# Reshaping a nanobody against a phage P1-related protein

A phenylalanine in one of the target's helices was the landmark of this site, with the starting nanobody's CDR3 gathered around its ring and CDR2 lying against nearby charged residues. The target was a phage P1-related protein from Bacillota, possibly a single domain of it. All structures and binding effects here were inferred by computation, not observed.

Target sequence: MCKCPKLEKIVELNDYNGNFEKYNDYLYEIFLRDLYNNKLYYNNKSIALRRYPEFNGKQDAFYHLTCKFFENNSDERLPDLRRCERLHWIKPGIETNHIAECGKKCFFIYEKNIRGKNKVHMLNVEDRYLIVLEERKDYYLLSTAFYIDNDKTLERKMKDYNRYVNS

Starting nanobody: QVQLVESGGRLVQTGGSLRLSCAASGDTFSIAMVGWFRQAPGKEREFVAAIFLIDGYTYYADSVAGRFTISRDNAKNTVALQMNSLKPEDTAIYYCAAILKKHIYKGYRYWGQGTQVTVSS

Structure prediction before any mutation:
């Protein structure tokens, strides 16, 4: 399976010589450029981002997209470098007409109800990347986007897609 | 509070190998990342390798990728840098440094005193 040409090389902390402050500044600039100060759409509805609560002058969505709660640190989020490295993939993942521009179906798109909310899953299998939107009445909320590092989890997501397309 | 102590630096021949160790003491559970940096005379300090202790992922500068391996020994609160295929350009003082969980966006706040590595031709 060929990789999606719109998912460019990941950008690592190593690209900033281990300087986390400079790396985080880059991450926030990507967040503003691609997501917060740029309107994205799916299915003719806008995609919104959660602003509140803010921390250190940055929006809640920024932390959701770059951090997670790790095992044994349930009371605070810490940077999830797998998410950080791929932050620039969200915009092209969502907005590209992949069949027209990439020549293939780069993302397998399916819906699943989770705790009473309809969630749109956009799964790239080759790069193990998942974007999740939560459907609201007049818009979508960008819920999360992350790298799938576990083969069992990826297999489960593909089973969800197959169930969705066969129903 | 965290203290870091490097060890293992010495003179080696070109093509040789060397293992550096960074021993951490104090509030070590608060450490999120350990990095190795080096500084040659007249040059700026440069990144060598790092390990993100929370998920175990490792990073390498392009100049050392494939030759150096960073690893941790969970039992001893140490982080090691295995250095293979050494070149004269690897000659430097090597420092280990730590990023704490609660200051993660502030970068490396704790530094060892350094250990000298000299690679002779």
């Amino acid at each position: 399976m060929c990789k999606c040409p719109k998912l460019e090389k990941i950008v690592e902390l190593n690209d900033y010589n281990g300087n986390f402050e400079k790396y985080n500044d880059y991450l926030y600039e990507i967040f503003l450029r691609d997501l917060y100060n740029n309107k994205l759409y799916y299915n003719n509805k806008s995609i919104a981002l959660r602003r509140y609560p803010e921390f250190n002058g940055k929006q809640d969505a920024f932390y959701h997209l770059t951090c997670k709660f790790f095992e044994n640190n349930s009371d605070e989020r810490l940077p999830d470098l797998r998410r950080c490295e791929r932050l620039h993939w969200i915009k092209p993942g969502i907005e590209t007409n992949h069949i027209a521009e990439c020549g293939k179906k780069c993302f397998f798109i399916y819906e699943k109800n989770i705790r009473g909310k309809n969630k749109v899953h956009m799964l790239n299998v080759e790069d193990r990347y998942l974007i999740v939107l939560e459907e609201r009445k007049d818009y979508y909320l960008l819920s999360t986007a992350f790298y799938i590092d576990n083969d069992k989890t990826l297999e489960r997501k593909m089973k969800d897609y197959n169930r969705y397309v066969n129903s | 509070q965290v203290q870091l102590v490097e060890s293992g630096g010495r003179l080696v021949q070109t093509g040789g190998s060397l293992r550096l160790s960074c021993a951490a003491s104090g509030d070590t559970f608060s450490i999120a990342m350990v990095g190795w940096f080096r500084q040659a005379p007249g040059k700026e300090r440069e990144f060598v390798a790092a390990i993100f202790l929370i998920d175990g992922y490792t990073y390498y500068a392009d100049s050392v990728a494939g030759r150096f391996t960073i690893s941790r020994d969970n039992a001893k609160n140490t982080v090691a840098l295995q250095m293979n295929s050494l070149k004269p350009e690897d000659t430097a003082i090597y420092y280990c440094a730590a990023i704490l969980k609660k200051h993660i966006y502030k970068g490396y706040r704790y530094w060892g005193q350094g250990t000298q590595v000299t690679v002779s031709s």

Numbering runs sequentially along each chain, without an antibody scheme. Mutations were always in the binder, and each round was made from and compared with the baseline, the best design up to then.

## Round 1: Asp55→Ser + Ile104→Val + Tyr105→Lys

In CDR2, Asp55 formed a salt bridge with target Arg82, close to the like-charged Asp80. In CDR3, Ile104 and Tyr105 lay against target Phe20 and Pro79, with Tyr105 also reaching Asn24.

These mutations produced far weaker predicted binding and were dropped. No reliable pose emerged. Losing a charge pair and hydrophobic cover together may have been too much.

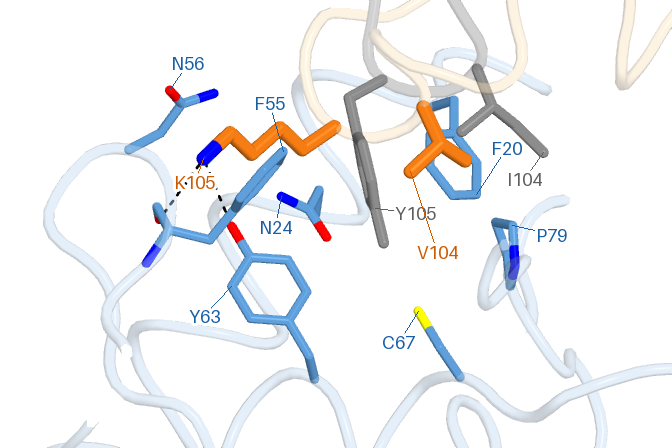
Tyr105→Lys and Ile104→Val near target Phe20, Asn24 and Pro79, with old side chains gray, new ones orange and target residues blue. Each close-up shows one of several predicted models, with close polar atoms joined by dashes; the text counts only contacts that most of the models share.

## Round 2: Ile54→Thr + Tyr57→Glu + Tyr59→Arg

All three positions were in CDR2. Ile54 touched target Phe70 and Tyr57 rested on Arg82, while Tyr59 contacted target Glu12 and Leu81 and hydrogen-bonded to Arg82 and Glu85.

Carrying these mutations, the nanobody was predicted to be a stronger binder, and it became the baseline. In a shifted pose, Glu57 paired with target Arg82 and Arg59 with Glu85, while Thr54 grazed Leu78. Binder Asp55 switched to target Lys68. Complementary charges plausibly helped, although Arg59 also sat near target Arg82.

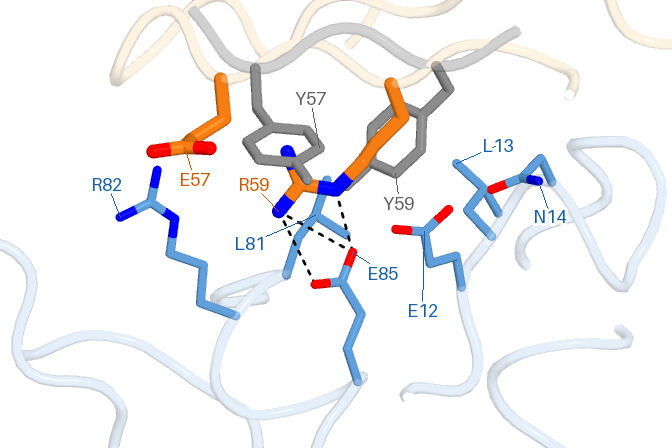
Tyr59→Arg and Tyr57→Glu beside target Leu81, Arg82 and Glu85.

## Round 3: Asp55→Tyr + Tyr105→Ser + Lys106→Trp

Asp55 paired with target Lys68, and Tyr105 spanned target Phe20, Asn24, Tyr63 and Pro79. Lys106, in CDR3, had no stable contact.

Computationally, the variant bound far less favorably than the baseline and was discarded. The pose moved: Tyr55 met target Arg82 and hydrogen-bonded to Asp149, Ser105 retained only Phe20, and Trp106 found no partner. The lost ring and salt bridge were both plausible costs.

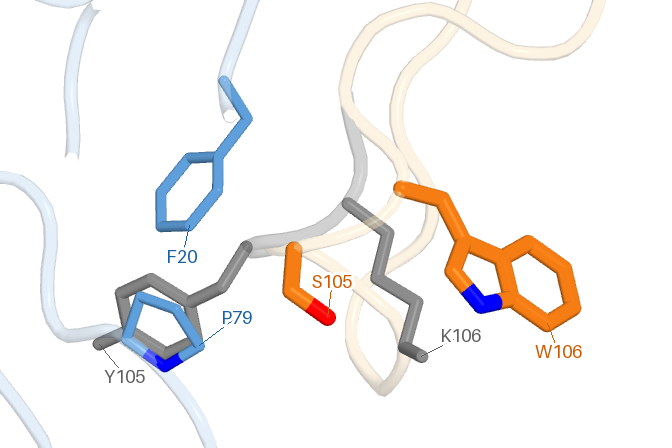
Tyr105→Ser and Lys106→Trp with target Phe20 and Pro79, the old binder overlaid on the new pose.

## Round 4: Arg59→Trp + Lys101→Arg + Ile104→Ser

Arg59 touched target Leu81 and paired with Glu85. In CDR3, Lys101 lay along target Leu78, and Ile104 covered Phe20 and Pro79.

The predicted result was much weaker binding, so the baseline stood. Trp59 lay against target Lys68, Leu81 and Arg82, Arg101 paired with Glu76, and Ser104 hydrogen-bonded to the Arg77 backbone. In this altered pose, binder positions 104 and 105 both left target Phe20, which the new contacts apparently did not offset.

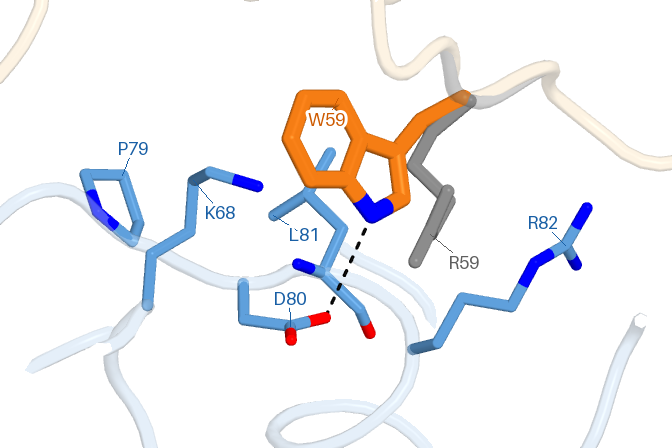
Arg59→Trp near target Lys68, Leu81 and Arg82, the old binder overlaid on the new pose.

## Round 5: Glu57→Arg + Arg59→Tyr + Lys106→Trp

Glu57 and Arg59 formed salt bridges with target Arg82 and Glu85, respectively, while Lys106 had no steady partner.

With these mutations, the nanobody was expected to be a far weaker binder and was set aside. It had no dependable pose. Both charge pairs were removed, and Arg57 may have been repelled by target Arg82.

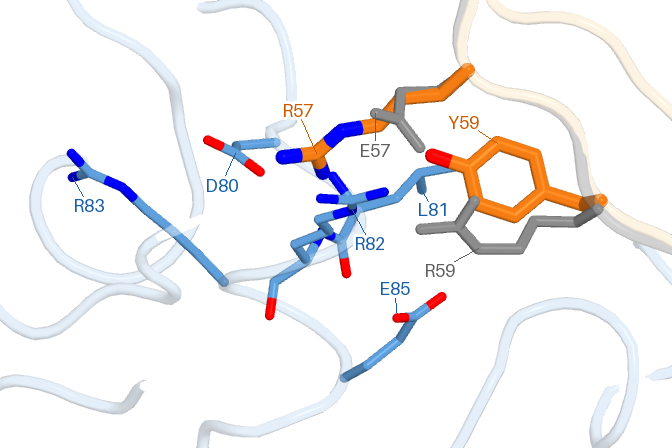
Arg59→Tyr and Glu57→Arg near target Arg82 and Glu85, the variant overlaid on the earlier pose.

## Round 6: Thr54→Ile + Arg59→Tyr + Tyr108→Glu

Thr54 brushed target Leu78, Arg59 paired with Glu85, and Tyr108 in CDR3 hydrogen-bonded to the target's Gly18 backbone.

In the model, this variant compared very unfavorably and was not kept. Its placement was uncertain, leaving no contacts to explain the result. The starting residues at 54 and 59 may have suited their new neighbors poorly, or Glu108 may have been responsible.

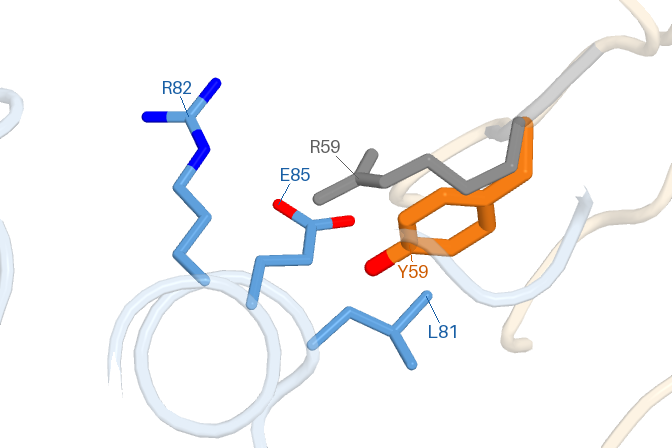
Arg59→Tyr near target Leu81, Arg82 and Glu85, the variant overlaid on the earlier pose.

## Round 7: Ile104→Trp + Tyr108→Leu

Ile104 sat on target Phe20 and Pro79, and Tyr108 bonded to the target backbone at Gly18.

The pair left predicted binding essentially unaltered, and the baseline stayed. Trp104 kept the isoleucine's partners and added target Asn24, Cys67, Arg77 and Leu78. However, Leu108 only skimmed Gly18, and binder Tyr105 lost target Phe20 and Asn24. Gains and losses may have canceled.

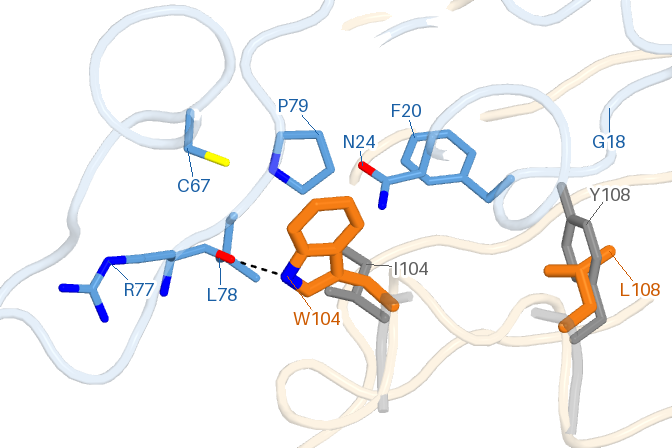
Ile104→Trp and Tyr108→Leu with target Gly18, Phe20, Asn24 and Pro79.

## Round 8: Ala50→Gly + Glu57→Leu

Ala50 in CDR2 made no lasting contact, whereas Glu57 paired with target Arg82.

Carrying both mutations, the nanobody was modelled as a much weaker binder and was dropped. Leu57 scarcely reached target Arg82, Gly50 stayed out of contact, and binder Asp55 lost its bridge to target Lys68. Leucine offered no polar substitute for glutamate, and glycine may have loosened the loop.

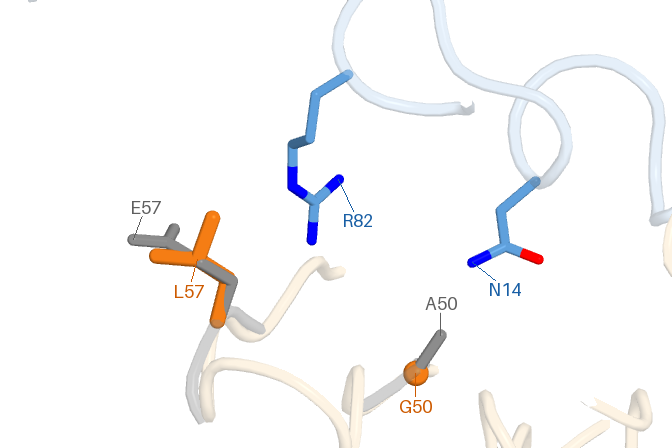
Glu57→Leu and Ala50→Gly with target Asn14 and Arg82, the old binder overlaid on the new pose.

## Round 9: Phe52→Tyr + Ile104→Val

Phe52 in CDR2 rested on target Pro79, and Ile104 touched both Pro79 and Phe20.

Computationally, this binder fared worse than the baseline, which was retained. Tyr52 hydrogen-bonded to the target backbone at Pro79 and Leu81. But the pose shifted, Val104 lost target Phe20, and binder Met33 lost target Leu13. The lost packing may have outweighed the new bonds.

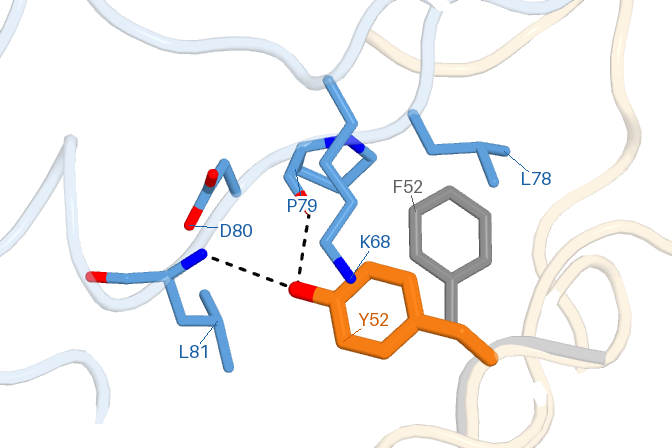
Phe52→Tyr near target Lys68, Pro79 and Leu81, the old binder overlaid on the new pose.

## Round 10: Thr54→Asn + Asp55→Glu + Arg59→Tyr

Thr54 lightly touched target Leu78, while Asp55 and Arg59 paired with target Lys68 and Glu85, respectively.

These mutations gave far weaker predicted binding and were discarded. No convincing pose was found. As in rounds 5 and 6, this accompanied tyrosine at 59, though that mutation was never tested alone.

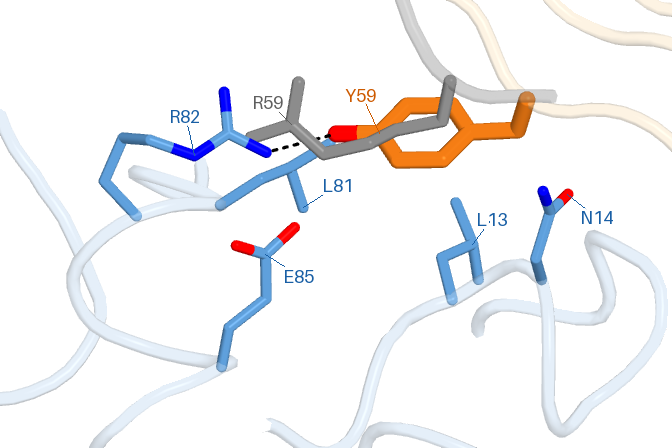
Arg59→Tyr among target Leu13, Leu81, Arg82 and Glu85.

## Round 11: Thr54→Ile + Asp55→Asn + Ile99→Trp

Thr54 grazed target Leu78, Asp55 paired with Lys68, and Ile99 in CDR3 just reached target Phe20.

The resulting nanobody was expected to bind far more weakly, so the baseline held. Ile54 contacted target Phe70, Asn72 and Leu78, Asn55 met Phe70, and Trp99 met Pro79. The added packing apparently failed to offset the lost salt bridge and a new proximity between binder Glu57 and target Asp80, both acidic.

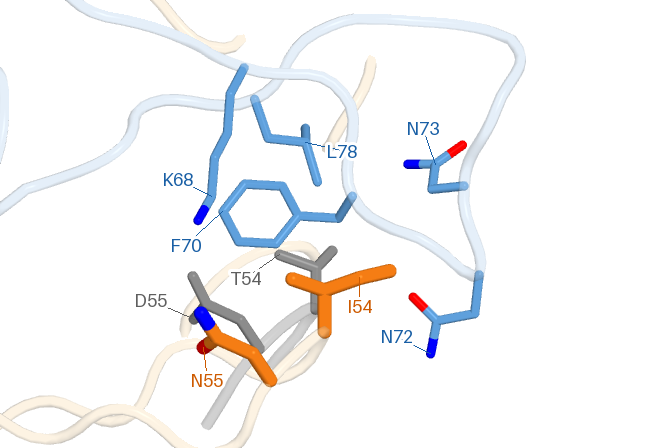
Thr54→Ile and Asp55→Asn near target Lys68, Phe70, Asn72 and Leu78.

## Round 12: Phe29→Ser + Glu57→Tyr + Lys101→Ala

Phe29 in CDR1 had no steady target contact. Glu57 paired with target Arg82, and Lys101 lay against Leu78.

In the computed comparison, the variant bound much less favorably and was left behind. Tyr57 rested on target Arg82 without a salt bridge, and Ala101 hardly touched Leu78. Ser29 made no contact, but removing the phenylalanine could have disturbed CDR1, where Met33 lost target Leu13.

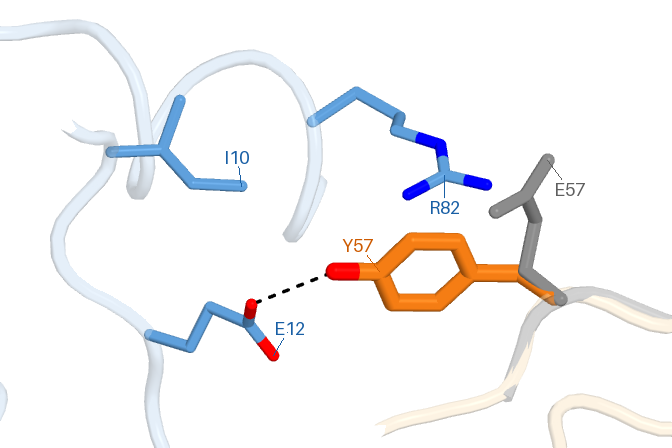
Glu57→Tyr near target Ile10, Glu12 and Arg82, the old binder overlaid on the new pose.

## Round 13: Phe52→Ile + Glu57→Tyr

Phe52 contacted target Pro79, and Glu57 was paired with target Arg82.

What these mutations produced was tighter predicted binding, and the variant became the baseline. Ile52 moved onto target Leu81, while Tyr57 lay against Leu81 and Arg82 and hydrogen-bonded to Glu85. Binder Lys101 also gained a backbone hydrogen bond with target Arg77. Tyrosine at 57 had appeared in round 12 too, so its value seemed to depend on the accompanying mutations.

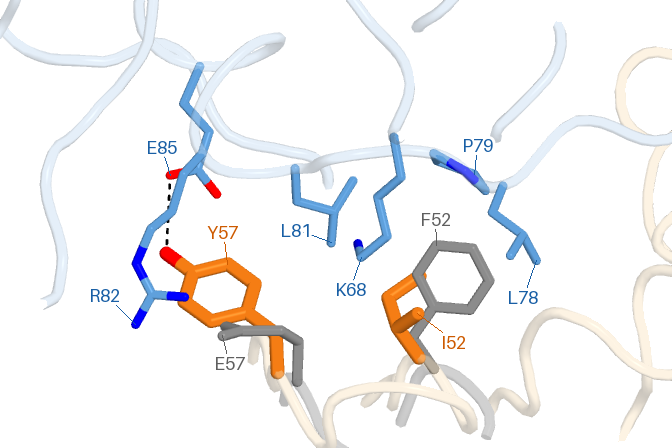
Glu57→Tyr and Phe52→Ile beside target Pro79, Leu81, Arg82 and Glu85.

## Round 14: Arg59→Ser + Lys102→Arg + Tyr105→Phe

Arg59 now bridged target Glu12 and Glu85. In CDR3, Lys102 touched target Asp75 and Glu76, and Tyr105 contacted Phe20, Asn24, Tyr63 and Arg77.

Carrying this set, the nanobody was predicted to be a far weaker binder and was dropped. Ser59 only brushed target Glu12, Leu13 and Asn14, Arg102 paired with Asp75, and Phe105 kept most of the tyrosine's partners. Losing the salt bridges at 59 may have been costly in this setting.

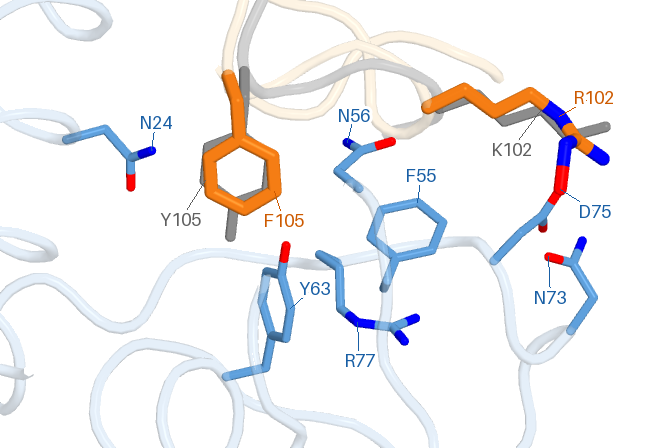
Tyr105→Phe and Lys102→Arg near target Asn24, Phe55, Tyr63 and Asp75.

## Round 15: Met33→Phe + Ile52→Tyr + Arg59→Ser

Met33 in CDR1 touched target Leu13 and Phe20, Ile52 touched Leu81, and Arg59 bridged Glu12 and Glu85.

Computationally, this binder compared far more favorably, and it became the baseline. In a shifted pose, Phe33 covered target Leu13 and Phe20, Tyr52 lay on Pro79 and Leu81 and bonded to the Pro79 backbone, and Ser59 met Asn14. Binder Asp55 regained target Arg82, and binder Tyr57 bonded to target Glu12.

Tyr52 and Ser59 had each appeared in variants predicted to be weaker, which suggested a joint effect. Perhaps the small serine let the rings settle, but no mutation could be credited alone.

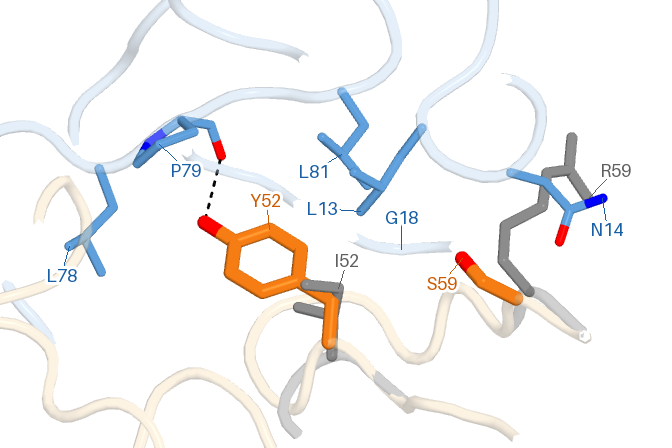
Arg59→Ser and Ile52→Tyr near target Asn14, Pro79 and Leu81, the old binder overlaid on the new pose.

## Round 16: Thr54→Ile + Tyr57→Arg + Ser59→Tyr

Thr54 touched target Phe70, and Ser59 touched Asn14. Tyr57 lay on target Leu13 and Leu81, hydrogen-bonding to Glu12 and the Asn14 backbone.

The mutations yielded weaker predicted binding and were not kept. Ile54 added target Leu78, Tyr59 took over Leu13 and Leu81, and Arg57 paired with Glu85. However, Arg57 also crowded target Arg82, and binder Asp55 lost its bridge to that residue, a plausible cost.

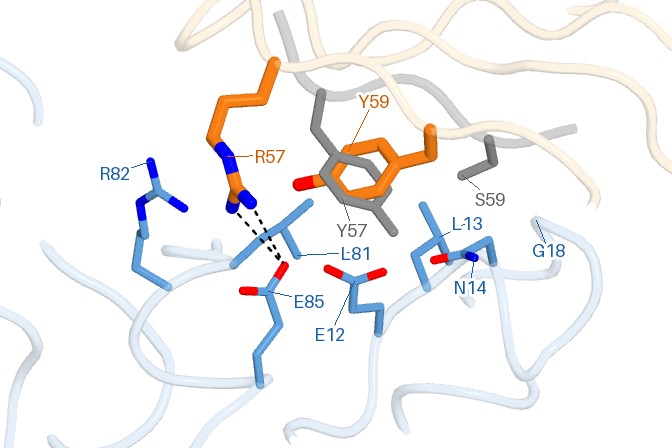
Tyr57→Arg and Ser59→Tyr among target Glu12, Leu13, Leu81, Arg82 and Glu85.

## The resulting design

The round 15 design was best overall, with a confidently modelled interface and far stronger predicted binding than the start. Its net mutations were Met33→Phe + Phe52→Tyr + Ile54→Thr + Tyr59→Ser.

Final nanobody: QVQLVESGGRLVQTGGSLRLSCAASGDTFSIAFVGWFRQAPGKEREFVAAIYLTDGYTSYADSVAGRFTISRDNAKNTVALQMNSLKPEDTAIYYCAAILKKHIYKGYRYWGQGTQVTVSS

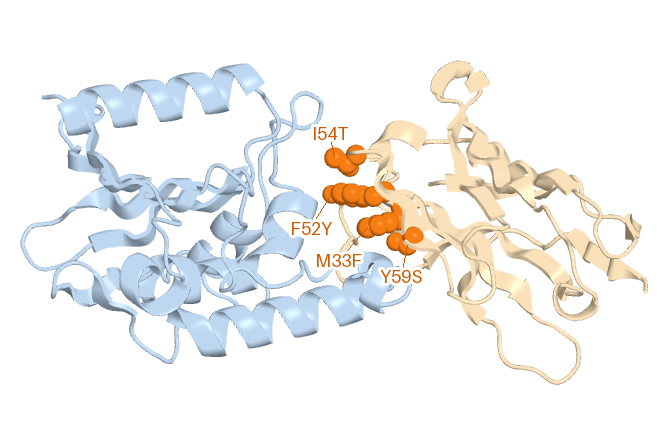
The whole final complex, with the target pale blue, the binder pale orange and side chains differing from the start as orange spheres.

## What this target wants from a binder

The predictions favored hydrophobic cover over target Phe20, supplied by binder Phe33, Ile104 and Tyr105. Tryptophan appeared tolerated at 104, whereas valine or serine there, and any replacement of Tyr105, accompanied weaker predicted binding.

In CDR2, they favored side chains that could both pack and hydrogen-bond: Tyr52 at target Pro79 and Leu81, and Tyr57 at Glu12, Leu13, Asn14 and Leu81. Binder Asp55 supplied a negative charge for target Arg82, and Thr54 met target Phe70. Position 59 depended on context, with arginine suiting the earlier poses and serine the design carrying Phe33 and Tyr52.

The predictions argued against replacing Asp55 or Thr54, placing arginine at 57 beside target Arg82, or reintroducing a large aromatic at 59. Because mutations always came in groups, these preferences rest on combinations, and added contacts alone did not reliably improve predicted binding.